Designing a nanobody against a Micromonosporaceae flavin reductase

How does a binder grip loops where small alanines and cysteines sit beside acidic residues? Small side chains offer little surface to bury, and carboxylates give up their water reluctantly unless a polar partner replaces it. This is the problem a flavin reductase from Micromonosporaceae poses for a nanobody.

The target sequence, possibly one domain of the protein: MTAHVPVRPSWACAACAEDWPCDVRRAELAAEPRTSVMVFLAGHFGEAVGDLPAVPVGELYRRFLGGSSTAPARDNAKPWRRR

The starting nanobody: EVQLQASGGGLVQAGGSLRLSCAASGRTSDIFVVAWFRQAPGKEREFVTAIRWDAGVASYTDSVKGRFTISRDNAKNTVYLEMNSLKPEDTAVYYCATRNRYLGGPLRNDEYYDYWGQGTQVTVSS

A model of the two together, with the target as the first chain:
């Protein structure tokens, strides 16, 4: 059984290939105290900023920390249109 | 900027195997994820599998796990889909698609893919 941990430097989930933290990992973290989860993800956000210099920092922030303290209900709130 | 060419489809008996190829050209250095989707007549397009270009990790829809394998050849900018133990339910037009920039979002949602290849027909007879 492969744990839902990040593969660095890409930050893909080792188990499901989704952007880490993946939905499974987020569900696991929901069982932990909110402040502990925020500190944990903030540390990883810092590592991801270093590993992924081509990704805008604001995008990484939303991915790891969800923006505001009332994290948005839709991480992908705007569906991608065909270009 | 990126052009994708899917090939390798055909007619095969149930239980048979096929290997699809998705060759990328153009600005291929920006490729982040390559995925296969399929669409059967009268049905919506559905996710089959995806591979993360740099990490090499892959994800599969449940109905193909253990039968399909996605892989990549960095030197040829080509992704392969090995399809084994084919079933009539696998009959569809198969599309490869790529996500060339870092974007958040589920690998399984076709709206997060920037470039699409022309499809290749796979037909599995009983």
């Amino acid at each position: 059984m492969t744990a839902h941990v990040p593969v660095r430097p890409s930050w893909a989930c080792a188990a499901c290939a989704e952007d880490w933290p993946c939905d499974v990992r987020r569900a696991e973290l929901a069982a932990e105290p909110r402040t502990s989860v925020m500190v944990f993800l903030a540390g990883h956000f810092g590592e991801a900023v270093g590993d992924l210099p081509a990704v805008p920092v604001g995008e990484l922030y939303r991915r790891f920390l969800g923006g505001s303290s009332t994290a948005p209900a839709r991480d992908n709130a705007k569906p991608w249109r065909r270009r | 900027e990126v052009q994708l060419q899917a090939s390798g489809g055909g007619l095969v008996q149930a239980g048979g195997s096929l290997r699809l190829s998705c060759a990328a050209s153009g600005r291929t250095s920006d490729i982040f994820v390559v995925a296969w989707f399929r669409q059967a007549p009268g049905k919506e397009r559905e996710f089959v599998t995806a591979i993360r270009w740099d990490a090499g990790v892959a994800s599969y829809t449940d109905s193909v796990k253990g039968r399909f394998t996605i892989s990549r050849d960095n030197a040829k900018n080509t992704v392969y889909l090995e399809m084994n133990s084919l079933k009539p339910e696998d009959t569809a037009v198969y599309y490869c698609a790529t996500r060339n920039r870092y974007l958040g979002g589920p690998l399984r949602n076709d709206e997060y893919y920037d470039y699409w290849g022309q499809g290749t027909q796979v037909t599995v007879s009983s």

Every structure and outcome here is computed, and none is measured. Numbering is sequential along each chain, without an antibody scheme.

At the start, the binder's CDR2 loop lays R52 against target A12 and A17, with a hydrogen bond to the A17 backbone and a salt bridge to target D19. Binder V57 and L107 also rest on target A17, and the L107 backbone bonds to target E18.

Round 1. What happens when CDR3 takes P to K at position 106 and D to L at position 114?

Prediction: The variant is superior by the score and becomes the current lead. Where proline only grazes target E18, K106 forms a salt bridge with target D23, bonds to the backbone of target A73, and meets target D75 through packing and its own backbone. L114 finds no stable partner. The binder repositions, gaining contacts with target S10 and A77 and losing packing on V55 and W80. The new charge pair is a plausible cause, though the substitutions are not tested separately.

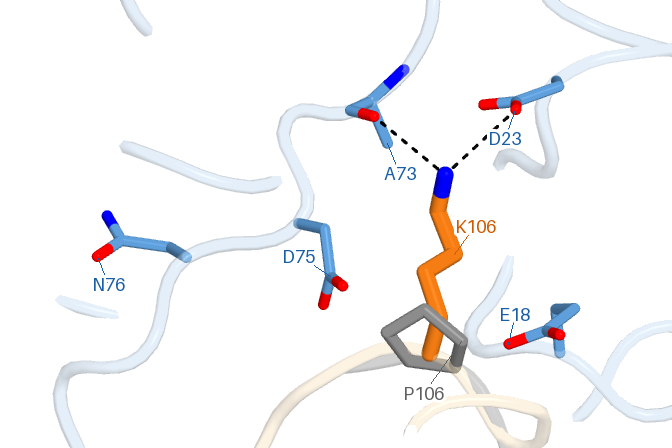
P to K at position 106, with the old side chain gray, the new one orange, and target E18, D23, A73 and D75 blue. Dashes in these pictures mark polar contacts in a single prediction; the description keeps to bonds found in a majority of the models.

Round 2. What about F to D at position 32, in CDR1, with L to F at position 103, in CDR3?

Prediction: This pair is superior by the score, and both substitutions carry forward. Position 32 has no steady contact either way, and position 103 trades packing on target P79 for a brush with A77. The benefit may come from the altered pose, in which binder R99 forms a salt bridge with target D19 and the backbone of binder G105 bonds to the same residue, although some earlier contacts lapse.

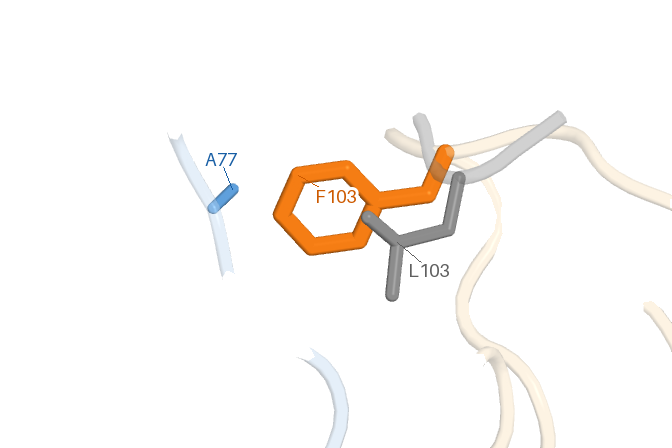
L to F at position 103 near target A77, with the old binder overlaid on the new pose.

Round 3. How does CDR3 respond to Y to L at position 113 and L to P at position 114?

Prediction: The result is inferior by the score, so the current lead stays. Both positions lose touch with target W80, and binder L107 comes off target A17, while binder S59 gains contact with target C16. Proline restricts the backbone and may disturb the loop from its base.

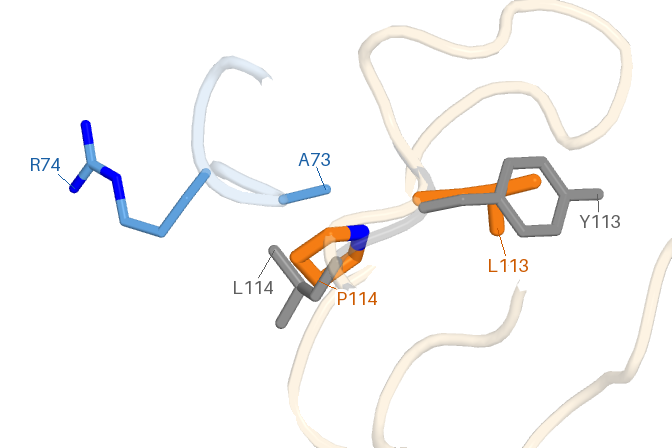
Y to L at position 113 and L to P at position 114 near target A73 and R74, with the old binder overlaid on the new pose.

Round 4. Suppose CDR3 takes G to R at position 105 and K to P at position 106?

Prediction: By the score this is inferior, and it is dropped. The salt bridge to target D23 disappears, and R105 merely skims target E18 and D19, with binder G104 taking over the backbone bond to D19 in a shifted pose. Net charge is unchanged, which suggests that the placement of the charge matters.

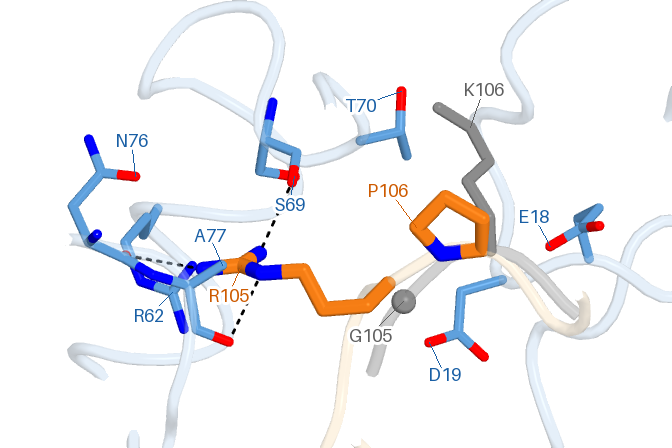
G to R at position 105 and K to P at position 106, with target residues including E18 and D19.

Round 5. What follows from V to F at position 57, in CDR2, and Y to W at position 112, in CDR3?

Prediction: The design is far inferior by the score and is set aside. In the current lead, V57 lies against target A14 and A17, and Y112 just reaches target A71. The variant cannot be placed reliably on the target, so crowding by the larger rings is only a guess.

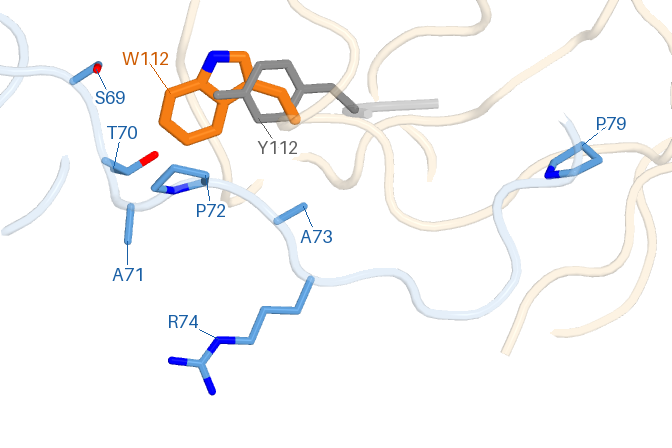
Y to W at position 112, with target residues including A71, P72 and A73.

Round 6. And a single CDR3 substitution, Y to R at position 102?

Prediction: Arginine is superior by the score and joins the current lead. Both side chains pack against target A54, so the contacts do not explain the gain. Extra positive charge may suit an acidic site, but no new salt bridge appears.

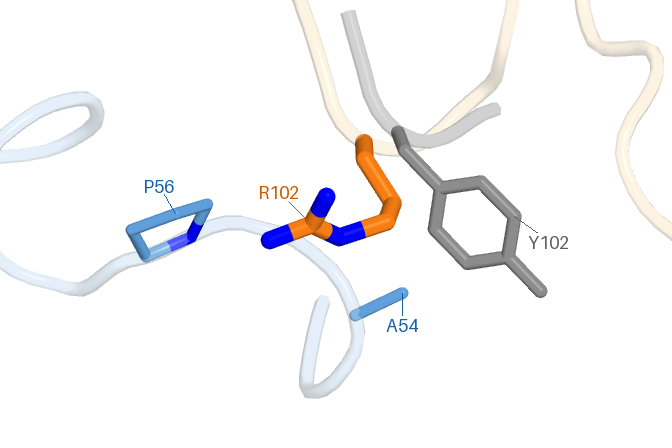
Y to R at position 102, beside target A54 and P56.

Round 7. What do R to L at position 102 and E to M at position 111 do in CDR3?

Prediction: Together they are far inferior by the score, and neither is kept. L102 still rests on target A54, and M111, like the glutamate, makes only glancing contacts, including one with target K78. The pose moves, but the contacts leave so large a fall unexplained. Exposing two hydrophobic side chains in place of charged ones may contribute.

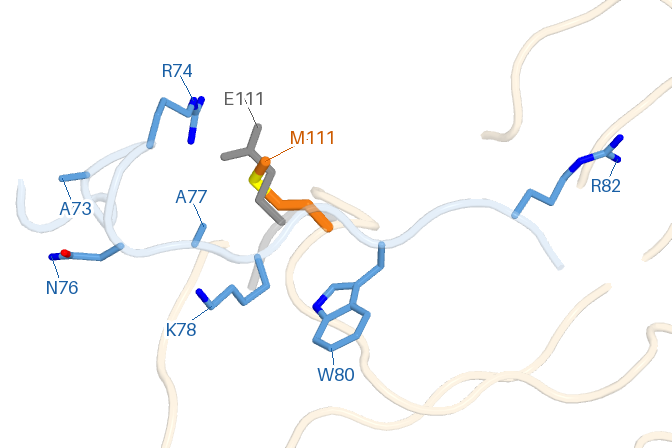
E to M at position 111, with target residues including N76, K78 and W80.

Round 8. How does CDR2 fare with R to Q at position 52?

Prediction: Glutamine is far inferior by the score, so arginine stays. Q52 preserves the packing on target A12 and A17 and the bond to the A17 backbone, but a neutral amide cannot form the salt bridge to target D19. The binder shifts, bringing its A55 onto target V7. Because this substitution comes alone, it is good evidence that the charge pair matters.

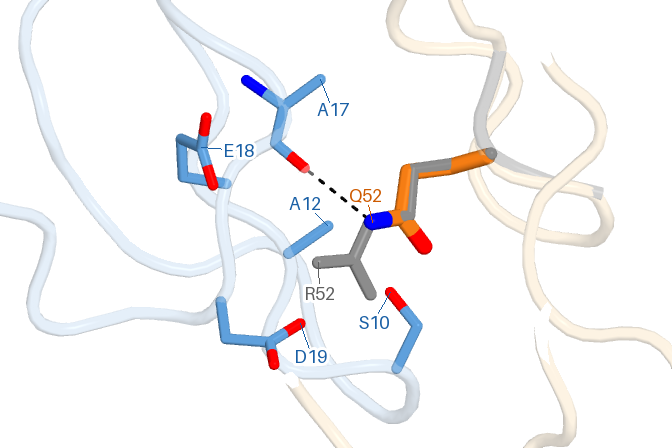
R to Q at position 52, with target residues including A12, A17 and D19.

Round 9. What if CDR2 takes A to L at position 55 and V to F at position 57?

Prediction: The pair proves inferior by the score and is discarded. L55 turns light contact with target V7 and S10 into packing, while F57 keeps target A14 but exchanges A17 for V7. The added bulk apparently does not help, perhaps because valine fits the two alanines better.

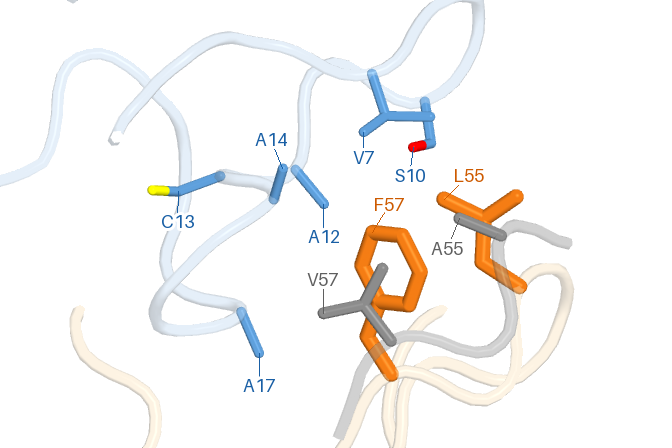
A to L at position 55 and V to F at position 57, with target V7, S10, A14 and A17.

Round 10. Where do R to M at position 101 and F to W at position 103 take CDR3?

Prediction: They give a design inferior by the score, leaving the current lead unchanged. As the pose adjusts, position 101 gives up packing on target A54 for a faint contact with V55, and the ring at 103 moves from target R74 to W80. Lost packing, lost charge or the larger ring could each be responsible.

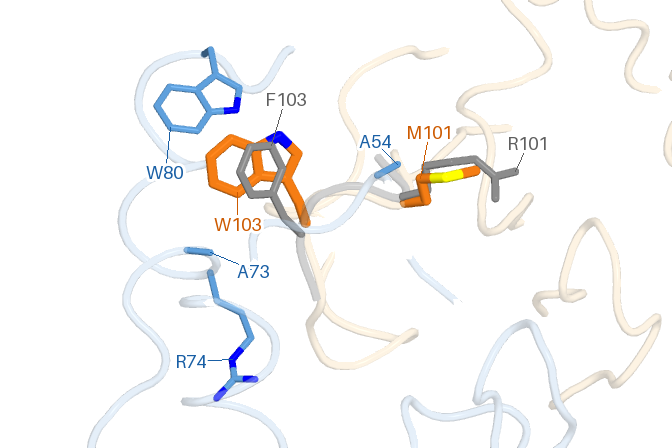
R to M at position 101 and F to W at position 103, with target A54, R74 and W80.

Round 11. What comes of R to F at position 52, in CDR2, with L to Y at position 107, in CDR3?

Prediction: By the score the variant is far inferior, and it goes no further. No dependable complex emerges. In the current lead, both residues lie against target A17, with R52 bridging to target D19 and the L107 backbone bonding to target E18. Phenylalanine cannot supply the charge, and two rings may fit poorly there.

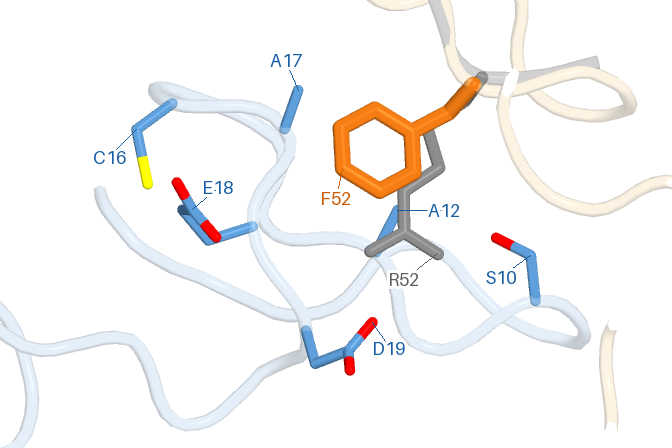
R to F at position 52 near target A17, E18 and D19, with the variant overlaid on the earlier pose.

Round 12. How about R to M at position 52 with A to S at position 55, both in CDR2?

Prediction: This too is far inferior by the score and is rejected. Its placement is too uncertain for contacts to be read. Methionine is long and flexible but has no charge for target D19. Given round 8, that loss is a likelier cause than the change to binder A55, which only brushes target V7 and S10.

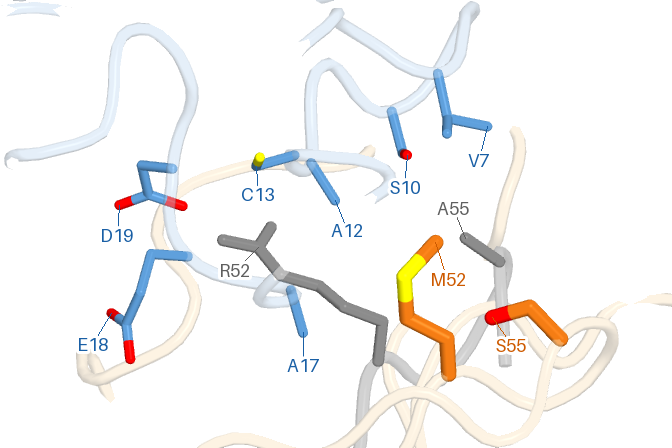
R to M at position 52 and A to S at position 55, with target V7, S10, A17 and D19.

Round 13. What happens if CDR3 regains two starting residues, through R to Y at position 102 and F to L at position 103?

Prediction: The reversal is inferior by the score and is not adopted. Y102 still meets target A54, while position 103 loses its packing on target R74 and the pose changes. Round 6 already favors arginine at 102, so the share belonging to 103 is unknown.

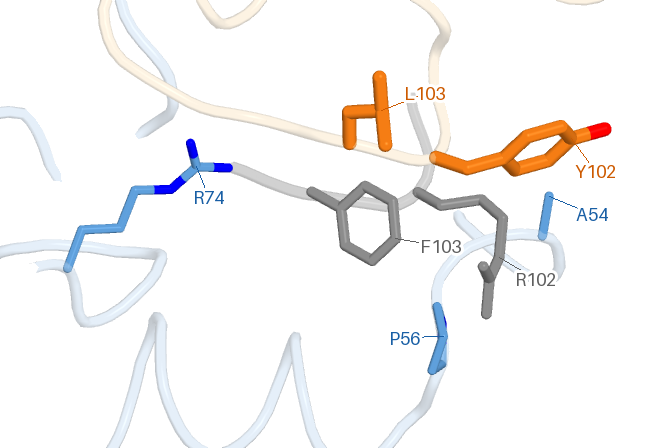
R to Y at position 102 and F to L at position 103, with target A54, P56 and R74.

Round 14. What does R to W at position 101 do on its own?

Prediction: Tryptophan is inferior by the score, and R101 remains. Either CDR3 side chain lies against target A54, and the repositioned binder adds packing between its A55 and target V7. The contacts offer no clear cause, although this round and round 10 both fit a preference for positive charge here.

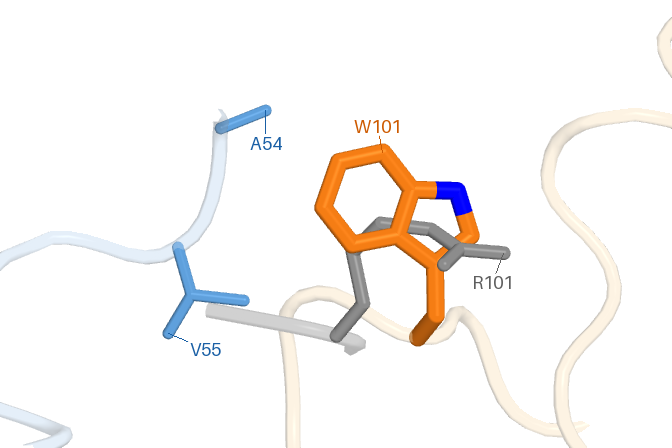
R to W at position 101, beside target A54 and V55.

Round 15. Suppose CDR3 takes Y to L at position 112 and Y to F at position 113?

Prediction: The outcome is far inferior by the score, and the current lead stands. No trustworthy pose results, even though Y112 only skims target A71 and P72 and Y113 has no stable partner. Those contacts cannot explain the drop, which might reflect a change in the loop's own shape.

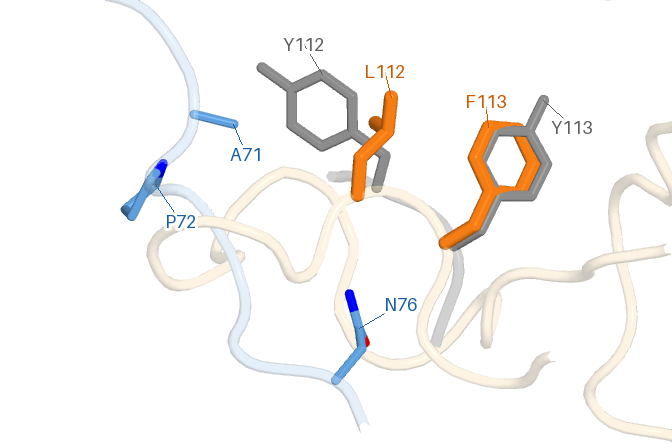
Y to L at position 112 and Y to F at position 113 near target A71 and P72, overlaid on the earlier pose.

Round 16. What about N to R at position 109 and Y to A at position 112, also in CDR3?

Prediction: This design is superior by the score and becomes the current lead. N109 has no steady contact, whereas the longer R109 packs against target P79. A112 gives up the tyrosine's light contacts. In the new pose, binder A55 settles on target V7, and binder D32 no longer sits close to the like charge of target D19. Added packing and reduced repulsion may both help, but neither substitution can take sole credit.

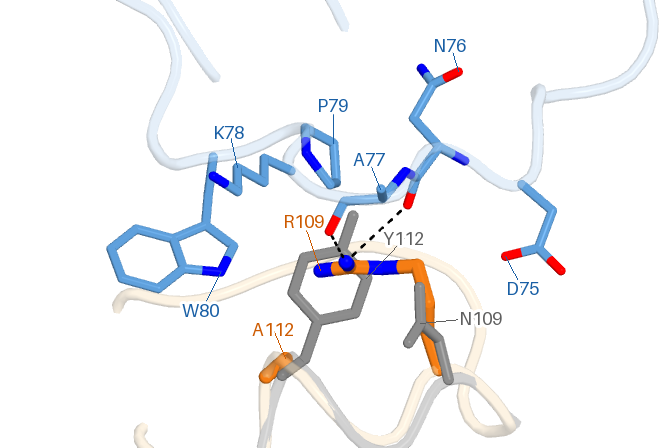
N to R at position 109 and Y to A at position 112 near target K78 and P79, with the old binder overlaid on the new pose.

Round 17. What results from S to G at position 59, in CDR2, and F to I at position 103, in CDR3?

Prediction: The pair is far inferior by the score and is left behind. The variant has no reliable placement. Beforehand, S59 lightly touches target C16 and A17 and F103 has no steady partner, so contacts say little. Flexible glycine or branched isoleucine might alter loop shape.

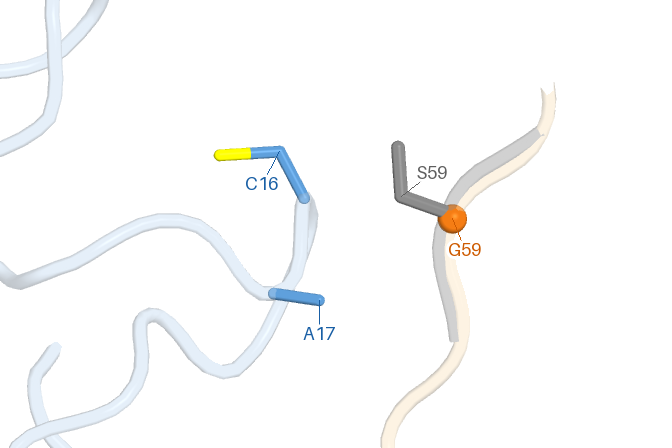
S to G at position 59 near target C16 and A17, with the variant overlaid on the earlier pose.

The best design is that of round 16, which also carries the substitutions of rounds 1, 2 and 6. It is far superior to the start by the score, and its predicted interface is confident.

Its sequence: EVQLQASGGGLVQAGGSLRLSCAASGRTSDIDVVAWFRQAPGKEREFVTAIRWDAGVASYTDSVKGRFTISRDNAKNTVYLEMNSLKPEDTAVYYCATRNRRFGGKLRRDEAYLYWGQGTQVTVSS

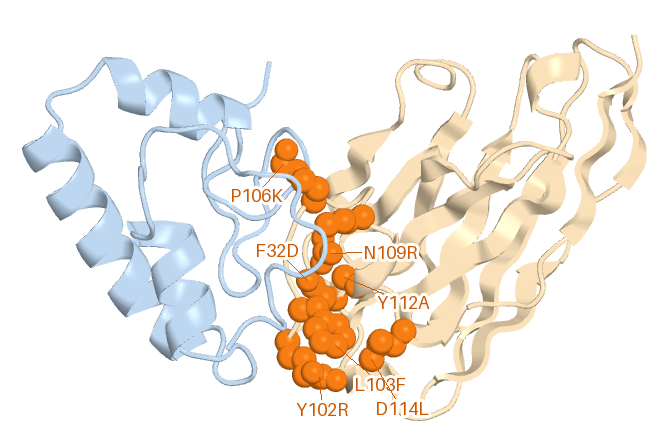
The final complex, with the target pale blue, the binder pale orange, and side chains that differ from the start as orange spheres.

What, then, does this target want? The predictions favor positive side chains placed at its acids: binder R52 and R99 at target D19, and binder K106 at target D23. The backbones of binder G105 and L107 add hydrogen bonds to target D19 and E18. Around these, modest aliphatic side chains suit the small nonpolar residues, with binder A55 on target V7, V57 on target A14 and A17, and L107 on target A17. Arginine also serves for packing, at 102 on target A54 and at 109 on target P79.

The predictions disfavor removing the charge at binder position 52 most clearly, and also replacing arginine at 101 or 102. On the less direct evidence of paired substitutions, they argue against moving the charge from 106, putting aromatic rings at 57 or 107, and assuming that a residue with little target contact is free to change.